The target is Topology modulation protein.

Target sequence: MDRIAIIGSAGSGKSTLALQIAKLIDLPLYHLDRLFWKPGWVETPKPEFSLIVEEVAKKKQWIIDGNYSRTIDIRLEAADLIIFLDYSKHLCVFRALKRSMLHRNKNRPDITEGCKEKFDMEFYKWIWDFPNRNRDKIVLALSKLKEKKKIFVFKHPKELKKWIEKFPGNI

Starting binder sequence: QLEEVLELLFKAFDEVEDSPDPEEIREAFDKAEDELSEVTGITPEEIRKKFRRPFGSEKGFNREDLLEYLLAIMIYLFFKLR

Co-folded model of the target and the binder:
């Protein structure tokens, strides 16, 4: 098991899971948000970002945490294991709000230094729209790969908690 | 105070997602509102002036409406307690 793709809405906890897996099997961890966002929430230009993701995905070993739909097919094809945190928009918004309310002005370990946690209603609206924007594409892409790849889809954190307790013996 | 409020709301959120029983969910809501009032001083009556409780038709409810109600209360209390 050399290449693990973790996808899911913001607020689903994919970054926390990525850190847990990286500690358990000692794979290099790449947070796409750290690659995309420069200090001050400045975006990396999309063509440049796509090249960066392609180069990371060519490596022999990785955990890649993130969605970024323009590049998702590259990662899903390269991955040995795909984990999709398919939680409700309500739960994802709740978890994102809780994080913002409790950790205001703190840096996140999964994002570029200089990008502090902030309370931003546009971000929560963006999470709320994830099912309409991205989910169907992800589900379709995964359906085409399920006979070729190890794919785990979790609908609730309780399922993930049970699964991670057995990891890596359950893959 | 904020951590207590968020924990109380998360417990209610969990009950809505996990319980098959509408009465358990209603009881969890009533308990959560009472406990929130004890922590914050904001009464269930005050909350209900802002947000209509989403216990729908007589014995039915929509889980998404309940979760949205809890999110609305969370945002409301956060700004009230700043």
């Amino acid at each position: 098991m050399d290449r693990i793709a973790i996808i899911g809405s913001a607020g689903s906890g994919k970054s926390t899971l990525a850190l847990q897996i990286a500690k358990l099997i000692d794979l290099p961890l790449y947070h796409l948000d750290r690659l995309f966002w420069k200090p001050g929430w400045v975006e990396t230009p999309k063509p440049e970002f796509s090249l960066i993701v392609e180069e990371v995905a060519k490596k022999k070993q990785w955990i890649i945490d993130g969605n970024y739909s323009r590049t998702i097919d590259i990662r899903l094809e390269a991955a040995d294991l795909i984990i999709f945190l398919d939680y409700s928009k309500h739960l994802c918004v709740f978890r994102a709000l809780k994080r913002s309310m409790l950790h205001r002005n703190k840096n996140r370990p999964d994002i570029t230094e200089g990008c502090k946690e902030k309370f931003d209603m546009e971000f929560y609206k963006w999470i709320w729209d994830f099912p309409n924007r991205n989910r169907d594409k992800i589900v379709l892409a995964l359906s085409k790969l399920k006979e070729k790849k190890k794919i785990f889809v979790f609908k609730h954190p309780k399922e993930l908690k049970k699964w991670i307790e057995k990891f890596p013996g359950n893959i | 105070q904020l951590e207590e409020v968020l924990e109380l709301l998360f417990k209610a959120f969990d009950e809505v997602e996990d319980s098959p029983d509408p009465e358990e969910i209603r009881e969890a809501f009533d308990k959560a509102e009472d406990e929130l009032s004890e922590v914050t001083g904001i009464t269930p009556e005050e909350i209900r002036k802002k947000f209509r409780r989403p216990f729908g038709s007589e014995k039915g409810f929509n889980r998404e409406d309940l979760l949205e109600y809890l999110l609305a209360i969370m945002i409301y209390l956060f700004f009230k307690l700043r």

All structures and outcomes here are computed, so each verdict reflects a predicted interface rather than a measured affinity.

## Trial 1: Phe13 and Phe78

What do the binder swaps F13L and F78L do, given that Phe13 rests against the target's His90, Leu91 and Phe94, and Phe78 against its Met101 and Phe119? The modelled interface deteriorates, and the variant cannot be placed reliably. Leucine may fill these sites less well than an aromatic ring, though the pair hides each swap's share.

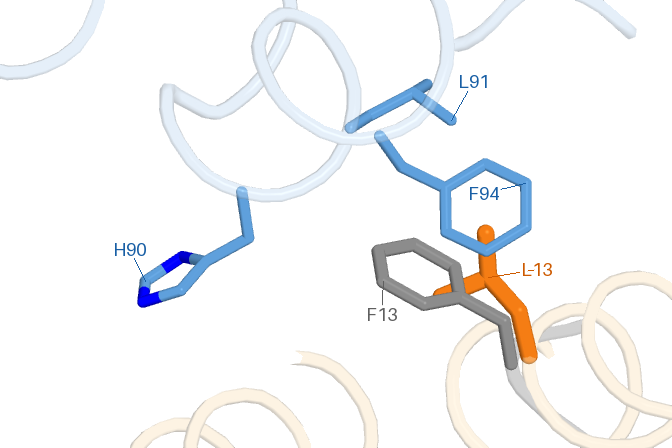
F13L, laid onto the earlier design's pose, beside target His90, Leu91 and Phe94, with the old side chain gray, the new one orange and target residues blue. Only one of the repeated predictions is pictured each time, with dashes for its possible hydrogen bonds; a bond that most other predictions lack is treated as absent in the text.

## Trial 2: Leu9 and Glu64

Binder Leu9 touches target Phe94, and Glu64 lies against target His90. How do L9T and E64L fare? They come out behind in the prediction, with no dependable binding position. Threonine offers less nonpolar surface and leucine removes a charge; either could matter.

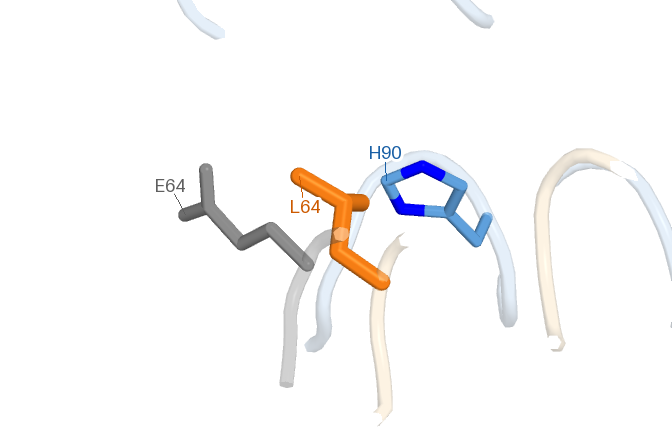
E64L beside target His90.

## Trial 3: Leu9 and Leu67

What happens with L9A and L67D, where the binder's leucines meet target Phe94 and His90 respectively? The design ranks lower, and its placement is uncertain. Both swaps remove hydrophobic surface, and aspartate may be costly to bury, but their effects cannot be separated.

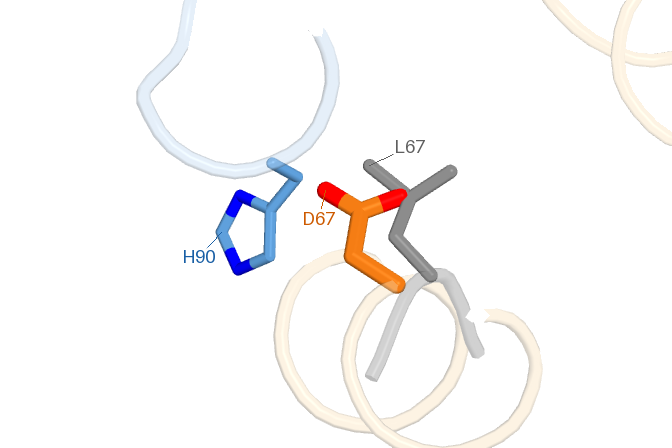
L67D, laid onto the earlier design's pose, beside target His90.

## Trial 4: Arg82

The binder's last residue, Arg82, only grazes target Arg104. What does R82Q do? The modelled interface improves, and this becomes the best design so far. Gln82 makes similarly faint contact, so the benefit may come from removing a positive charge near another.

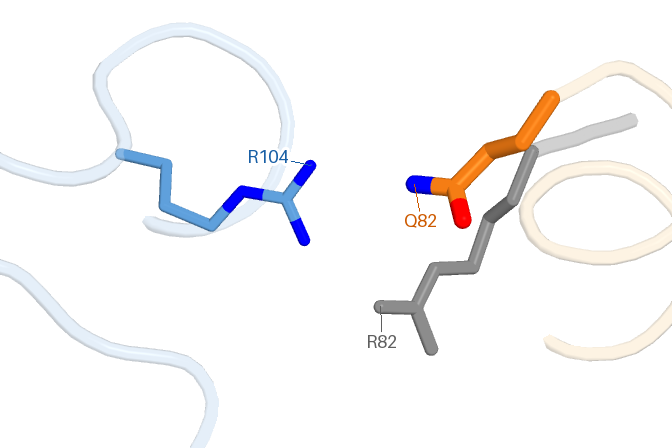
R82Q beside target Arg104.

## Trial 5: Phe78

How does F78M alter a design whose Phe78 sits against target Met101 and Phe119? It is predicted to bind much more weakly, with no trustworthy arrangement of the complex. Flexible methionine is probably a poor substitute for a broad, rigid ring.

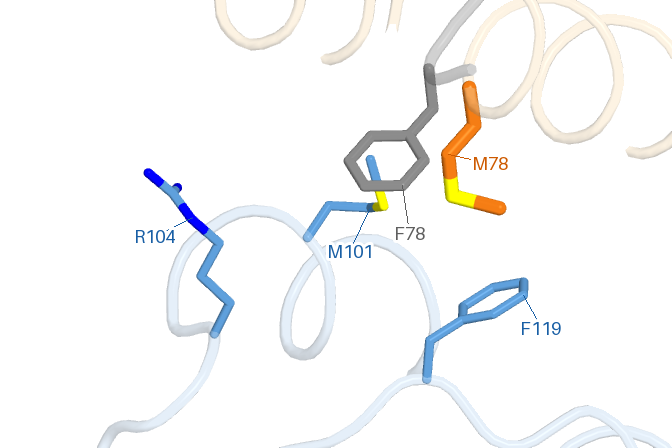
F78M beside target Met101, Arg104 and Phe119.

## Trial 6: Ile75

Binder Ile75 nestles against target Leu97. What follows from I75N? The predicted effect is strongly negative, and the binder's position becomes unclear. Asparagine's amide likely finds no hydrogen-bond partner on this greasy surface.

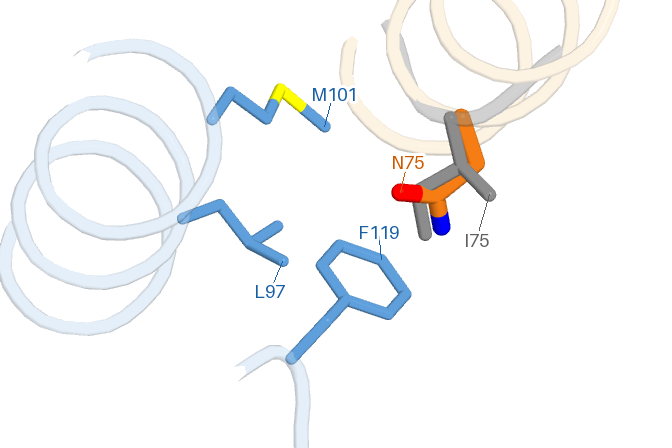
I75N, laid onto the earlier design's pose, beside target Leu97, Met101 and Phe119.

## Trial 7: Leu6 and Asp14

What comes of L6Y and D14Y, when binder Leu6 contacts target Lys98 and Leu102, and Asp14 just brushes target His156 and Lys158? The design ranks far lower and cannot be docked with confidence. Either tyrosine might crowd the interface, and losing a negative charge near Lys158 could contribute.

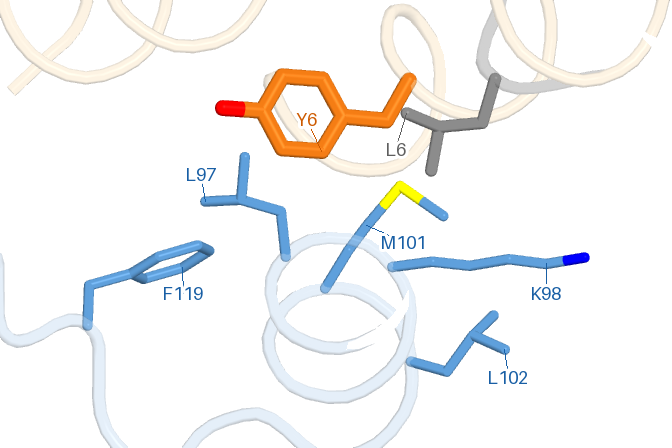
L6Y beside target Leu97, Lys98, Met101, Leu102 and Phe119.

## Trial 8: Glu17

Glu17, in the binder's first helix, hydrogen-bonds to target Ser88 and His156. How does E17P fare? The modelled interface deteriorates sharply, leaving no reliable placement. Proline cannot make those side-chain bonds and may also distort the helix.

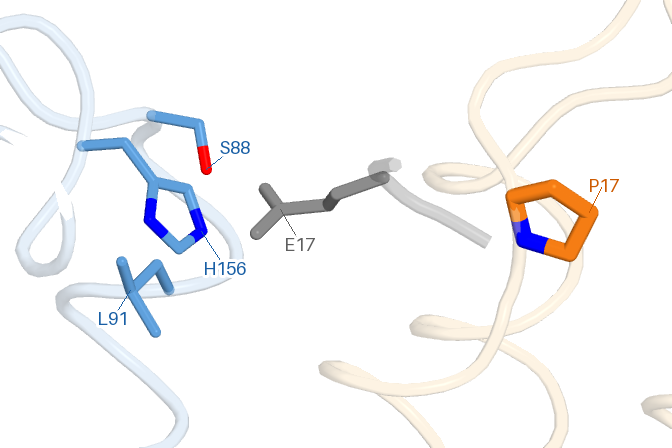
E17P, laid onto the earlier design's pose, beside target Ser88, Leu91 and His156.

## Trial 9: Leu67

What does L67F do where binder Leu67 leans on target His90? It comes out behind in the prediction. Phe67 still touches His90, so the contacts offer no explanation, though the ring may fit less comfortably.

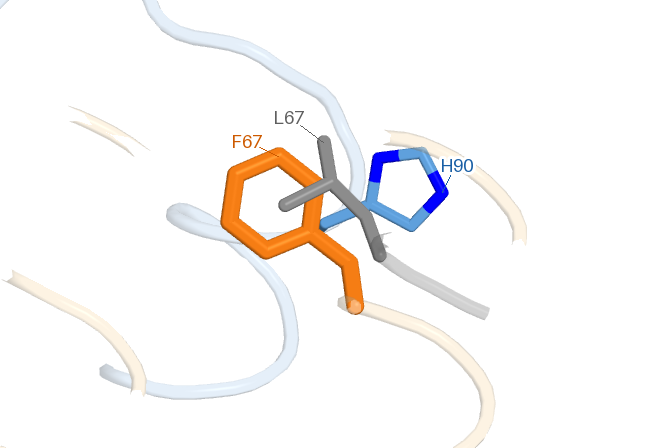
L67F beside target His90.

## Trial 10: Phe78

What is the effect of F78L alone, at the binder's contact with target Met101 and Phe119? The design falls far behind in the prediction, without a convincing docked position. As with methionine, hydrophobicity seems insufficient without the ring's shape. This swap could account for trial 1's loss, leaving F13L's effect unknown.

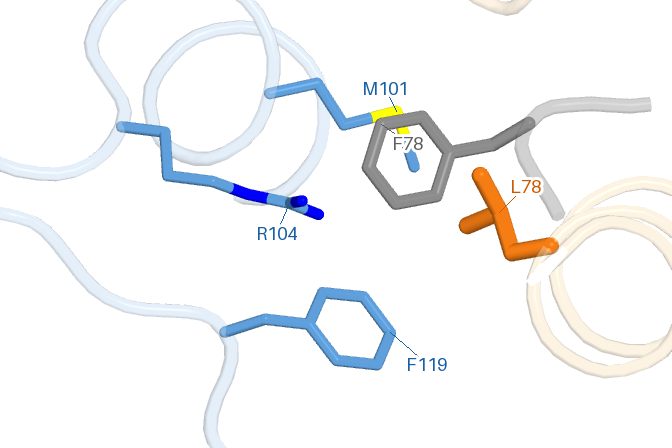
F78L beside target Met101, Arg104 and Phe119.

## Trial 11: Gln1 and Glu17

Binder Gln1 has no lasting target contact, while Glu17 bonds to target Ser88 and His156. What do Q1S and E17V bring? The variant is predicted to bind more weakly. Ser1 stays unengaged, and Val17 touches His156 without either hydrogen bond. Their loss is a plausible cause, consistent with E17P, although E17V is not tested alone.

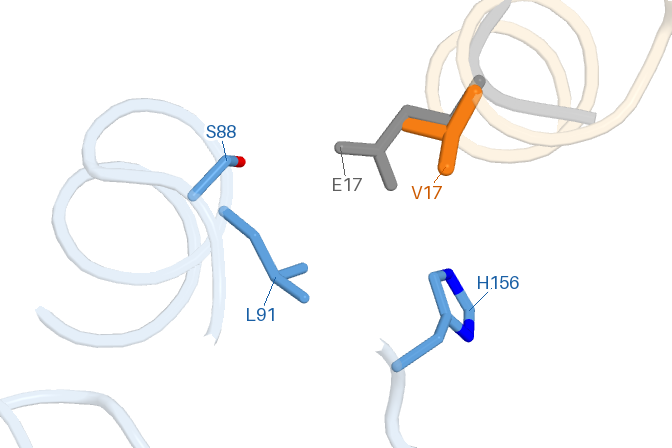
E17V beside target Ser88, Leu91 and His156.

## Trial 12: Asp14

How does D14F play out, given binder Asp14's light contact with target His156 and Lys158? The design ranks far lower, and no binding position is well supported. This polar edge may prefer a small acid to a bulky ring, which would also fit trial 7.

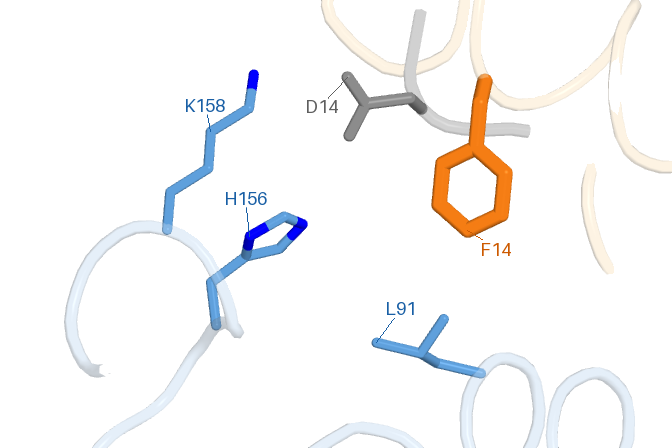
D14F beside target Leu91, His156 and Lys158.

## Trial 13: Asp18 and Glu68

Binder Asp18 forms a salt bridge with target Lys158, and Glu68 lies against target Trp128. What happens with D18N and E68T? The predicted effect is positive, and both swaps join R82Q in the best design so far. Asn18 only skims His156 and Lys158, while Thr68 hydrogen-bonds to target His90. That bond may outweigh the lost salt bridge, but neither swap can be credited separately.

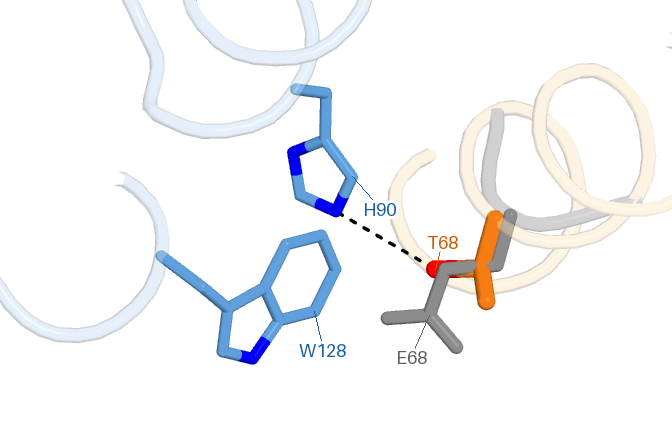
E68T beside target His90 and Trp128.

## Trial 14: Phe78

How does F78M fare in this updated binder, where Phe78 still meets target Met101 and Phe119? It again ranks far lower. This time Met78 can be placed, touching both residues and target Leu97. Elsewhere, binder Leu6 gains contact with target Met101, Glu17 gains a hydrogen bond to His156, and Leu2 leaves Leu102. These contacts do not explain the drop, which again suggests that the ring matters.

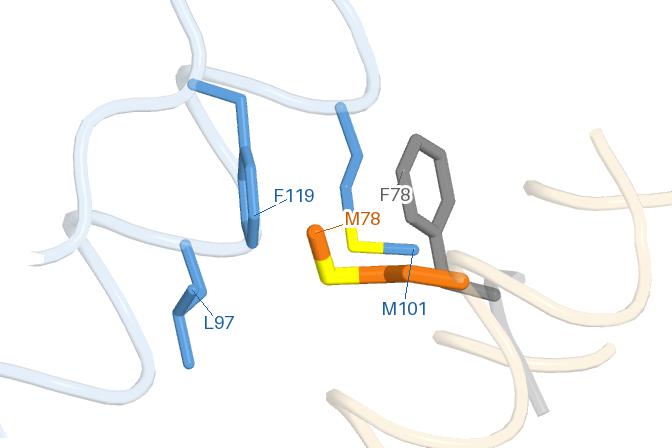
F78M beside target Leu97, Met101 and Phe119.

## Trial 15: Ser19

What does S19A do to a binder loop residue with no regular target contact? The modelled interface deteriorates. Ala19 stays clear of the target too, while binder Leu6 picks up target Met101 and Leu2 loses Leu102. The cause is unclear; serine may help shape the loop.

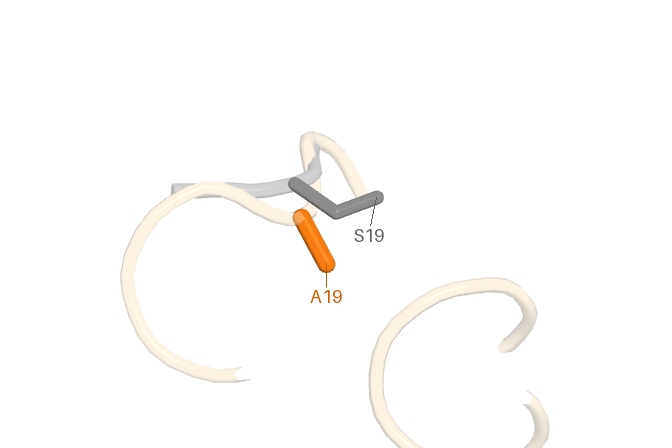
S19A, with no target residue close enough to be drawn.

## Trial 16: Phe79

Binder Phe79 rests on target Phe119. What changes with F79Q? The prediction is essentially unchanged, and the best design so far keeps Phe79. Gln79 makes no persistent target contact, suggesting that this ring contributes much less than its neighbour Phe78.

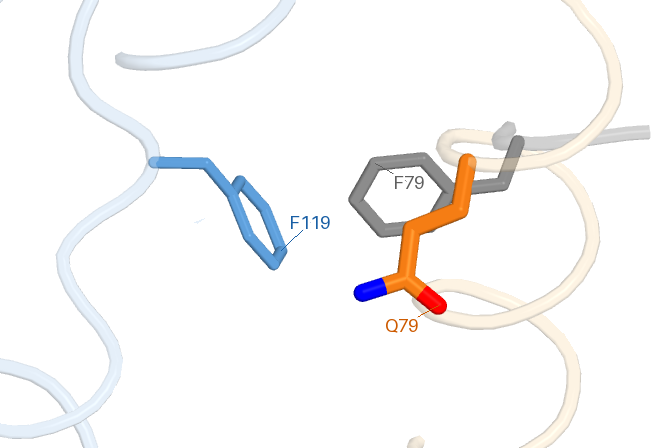
F79Q beside target Phe119.

## Trial 17: Met74

What results from M74I, where binder Met74 reaches target Phe94, Leu97, Lys98 and Met101? The variant is predicted to bind more tightly and becomes the best design so far. Ile74 keeps only Phe94 and Met101. On the binder's first helix, Phe10 gains target Lys98 and Met101, Leu6 trades Leu102 for Met101, and Leu2 loses both Met101 and Leu102. The shorter, branched side chain may let that helix settle into a better fit.

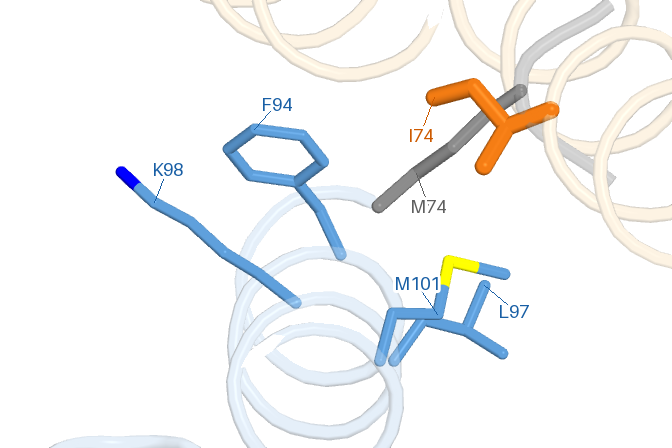
M74I beside target Phe94, Leu97, Lys98 and Met101.

## Trial 18: Glu7

Binder Glu7 makes no consistent contact with the target. What does E7M do? The predicted effect is strongly negative. Met7 is also unengaged, but binder Ile74 and Phe78 gain target Leu97, while Phe10 loses contact with Leu102, Glu17 its packing against His156, and Thr68 its contact with Trp128. The cause appears indirect, perhaps the loss of a negative charge facing a lysine-rich target.

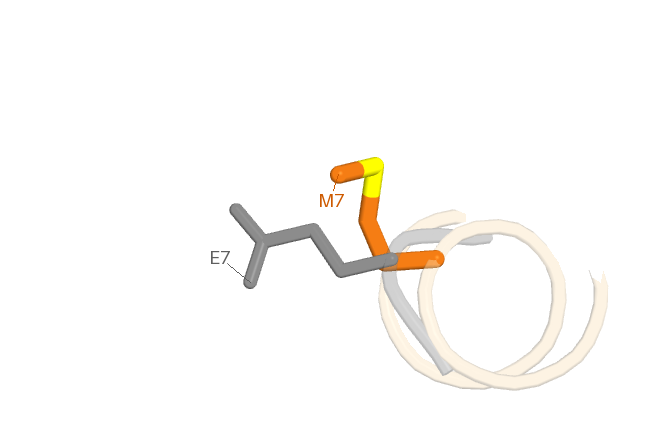
E7M, with no target residue close enough to be drawn.

## What the predictions favor

The best design overall comes from trial 17 and carries D18N, E68T, M74I and R82Q. It ranks far higher than the start, with a confidently predicted interface.

Final binder sequence: QLEEVLELLFKAFDEVENSPDPEEIREAFDKAEDELSEVTGITPEEIRKKFRRPFGSEKGFNREDLLTYLLAIIIYLFFKLQ

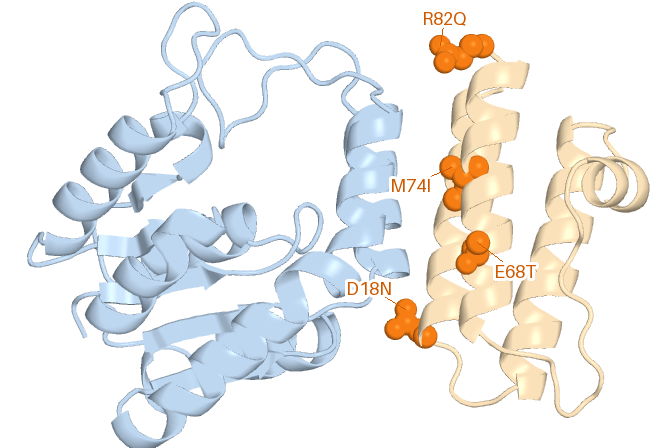
The final complex, with the target pale blue, the binder pale orange and side chains that differ from the start as orange spheres.

The predictions favor a hydrophobic face built from the binder's first and fourth helices, covering the target from His90 to Leu102 and reaching Phe119. Binder Phe10, Phe13 and Leu71 surround target Phe94, although none is tested alone. The clearest preferences are phenylalanine at binder position 78, a nonpolar residue such as isoleucine at 75, isoleucine over methionine at 74, and leucine over phenylalanine at 67. Position 79 tolerates glutamine.

Around that core, the predictions favor polar partners: binder Glu17 for target His156 and neutral Gln82 near target Arg104. Asn18 and Thr68, supported only as a pair, hydrogen-bond to target Lys158 and His90 respectively in the final model. The changes to avoid are leucine or methionine at binder position 78, asparagine at 75, aromatic bulk at 14 and proline at 17. Binder Glu7 and Ser19 also appear worth keeping, despite having no sustained contact with the target.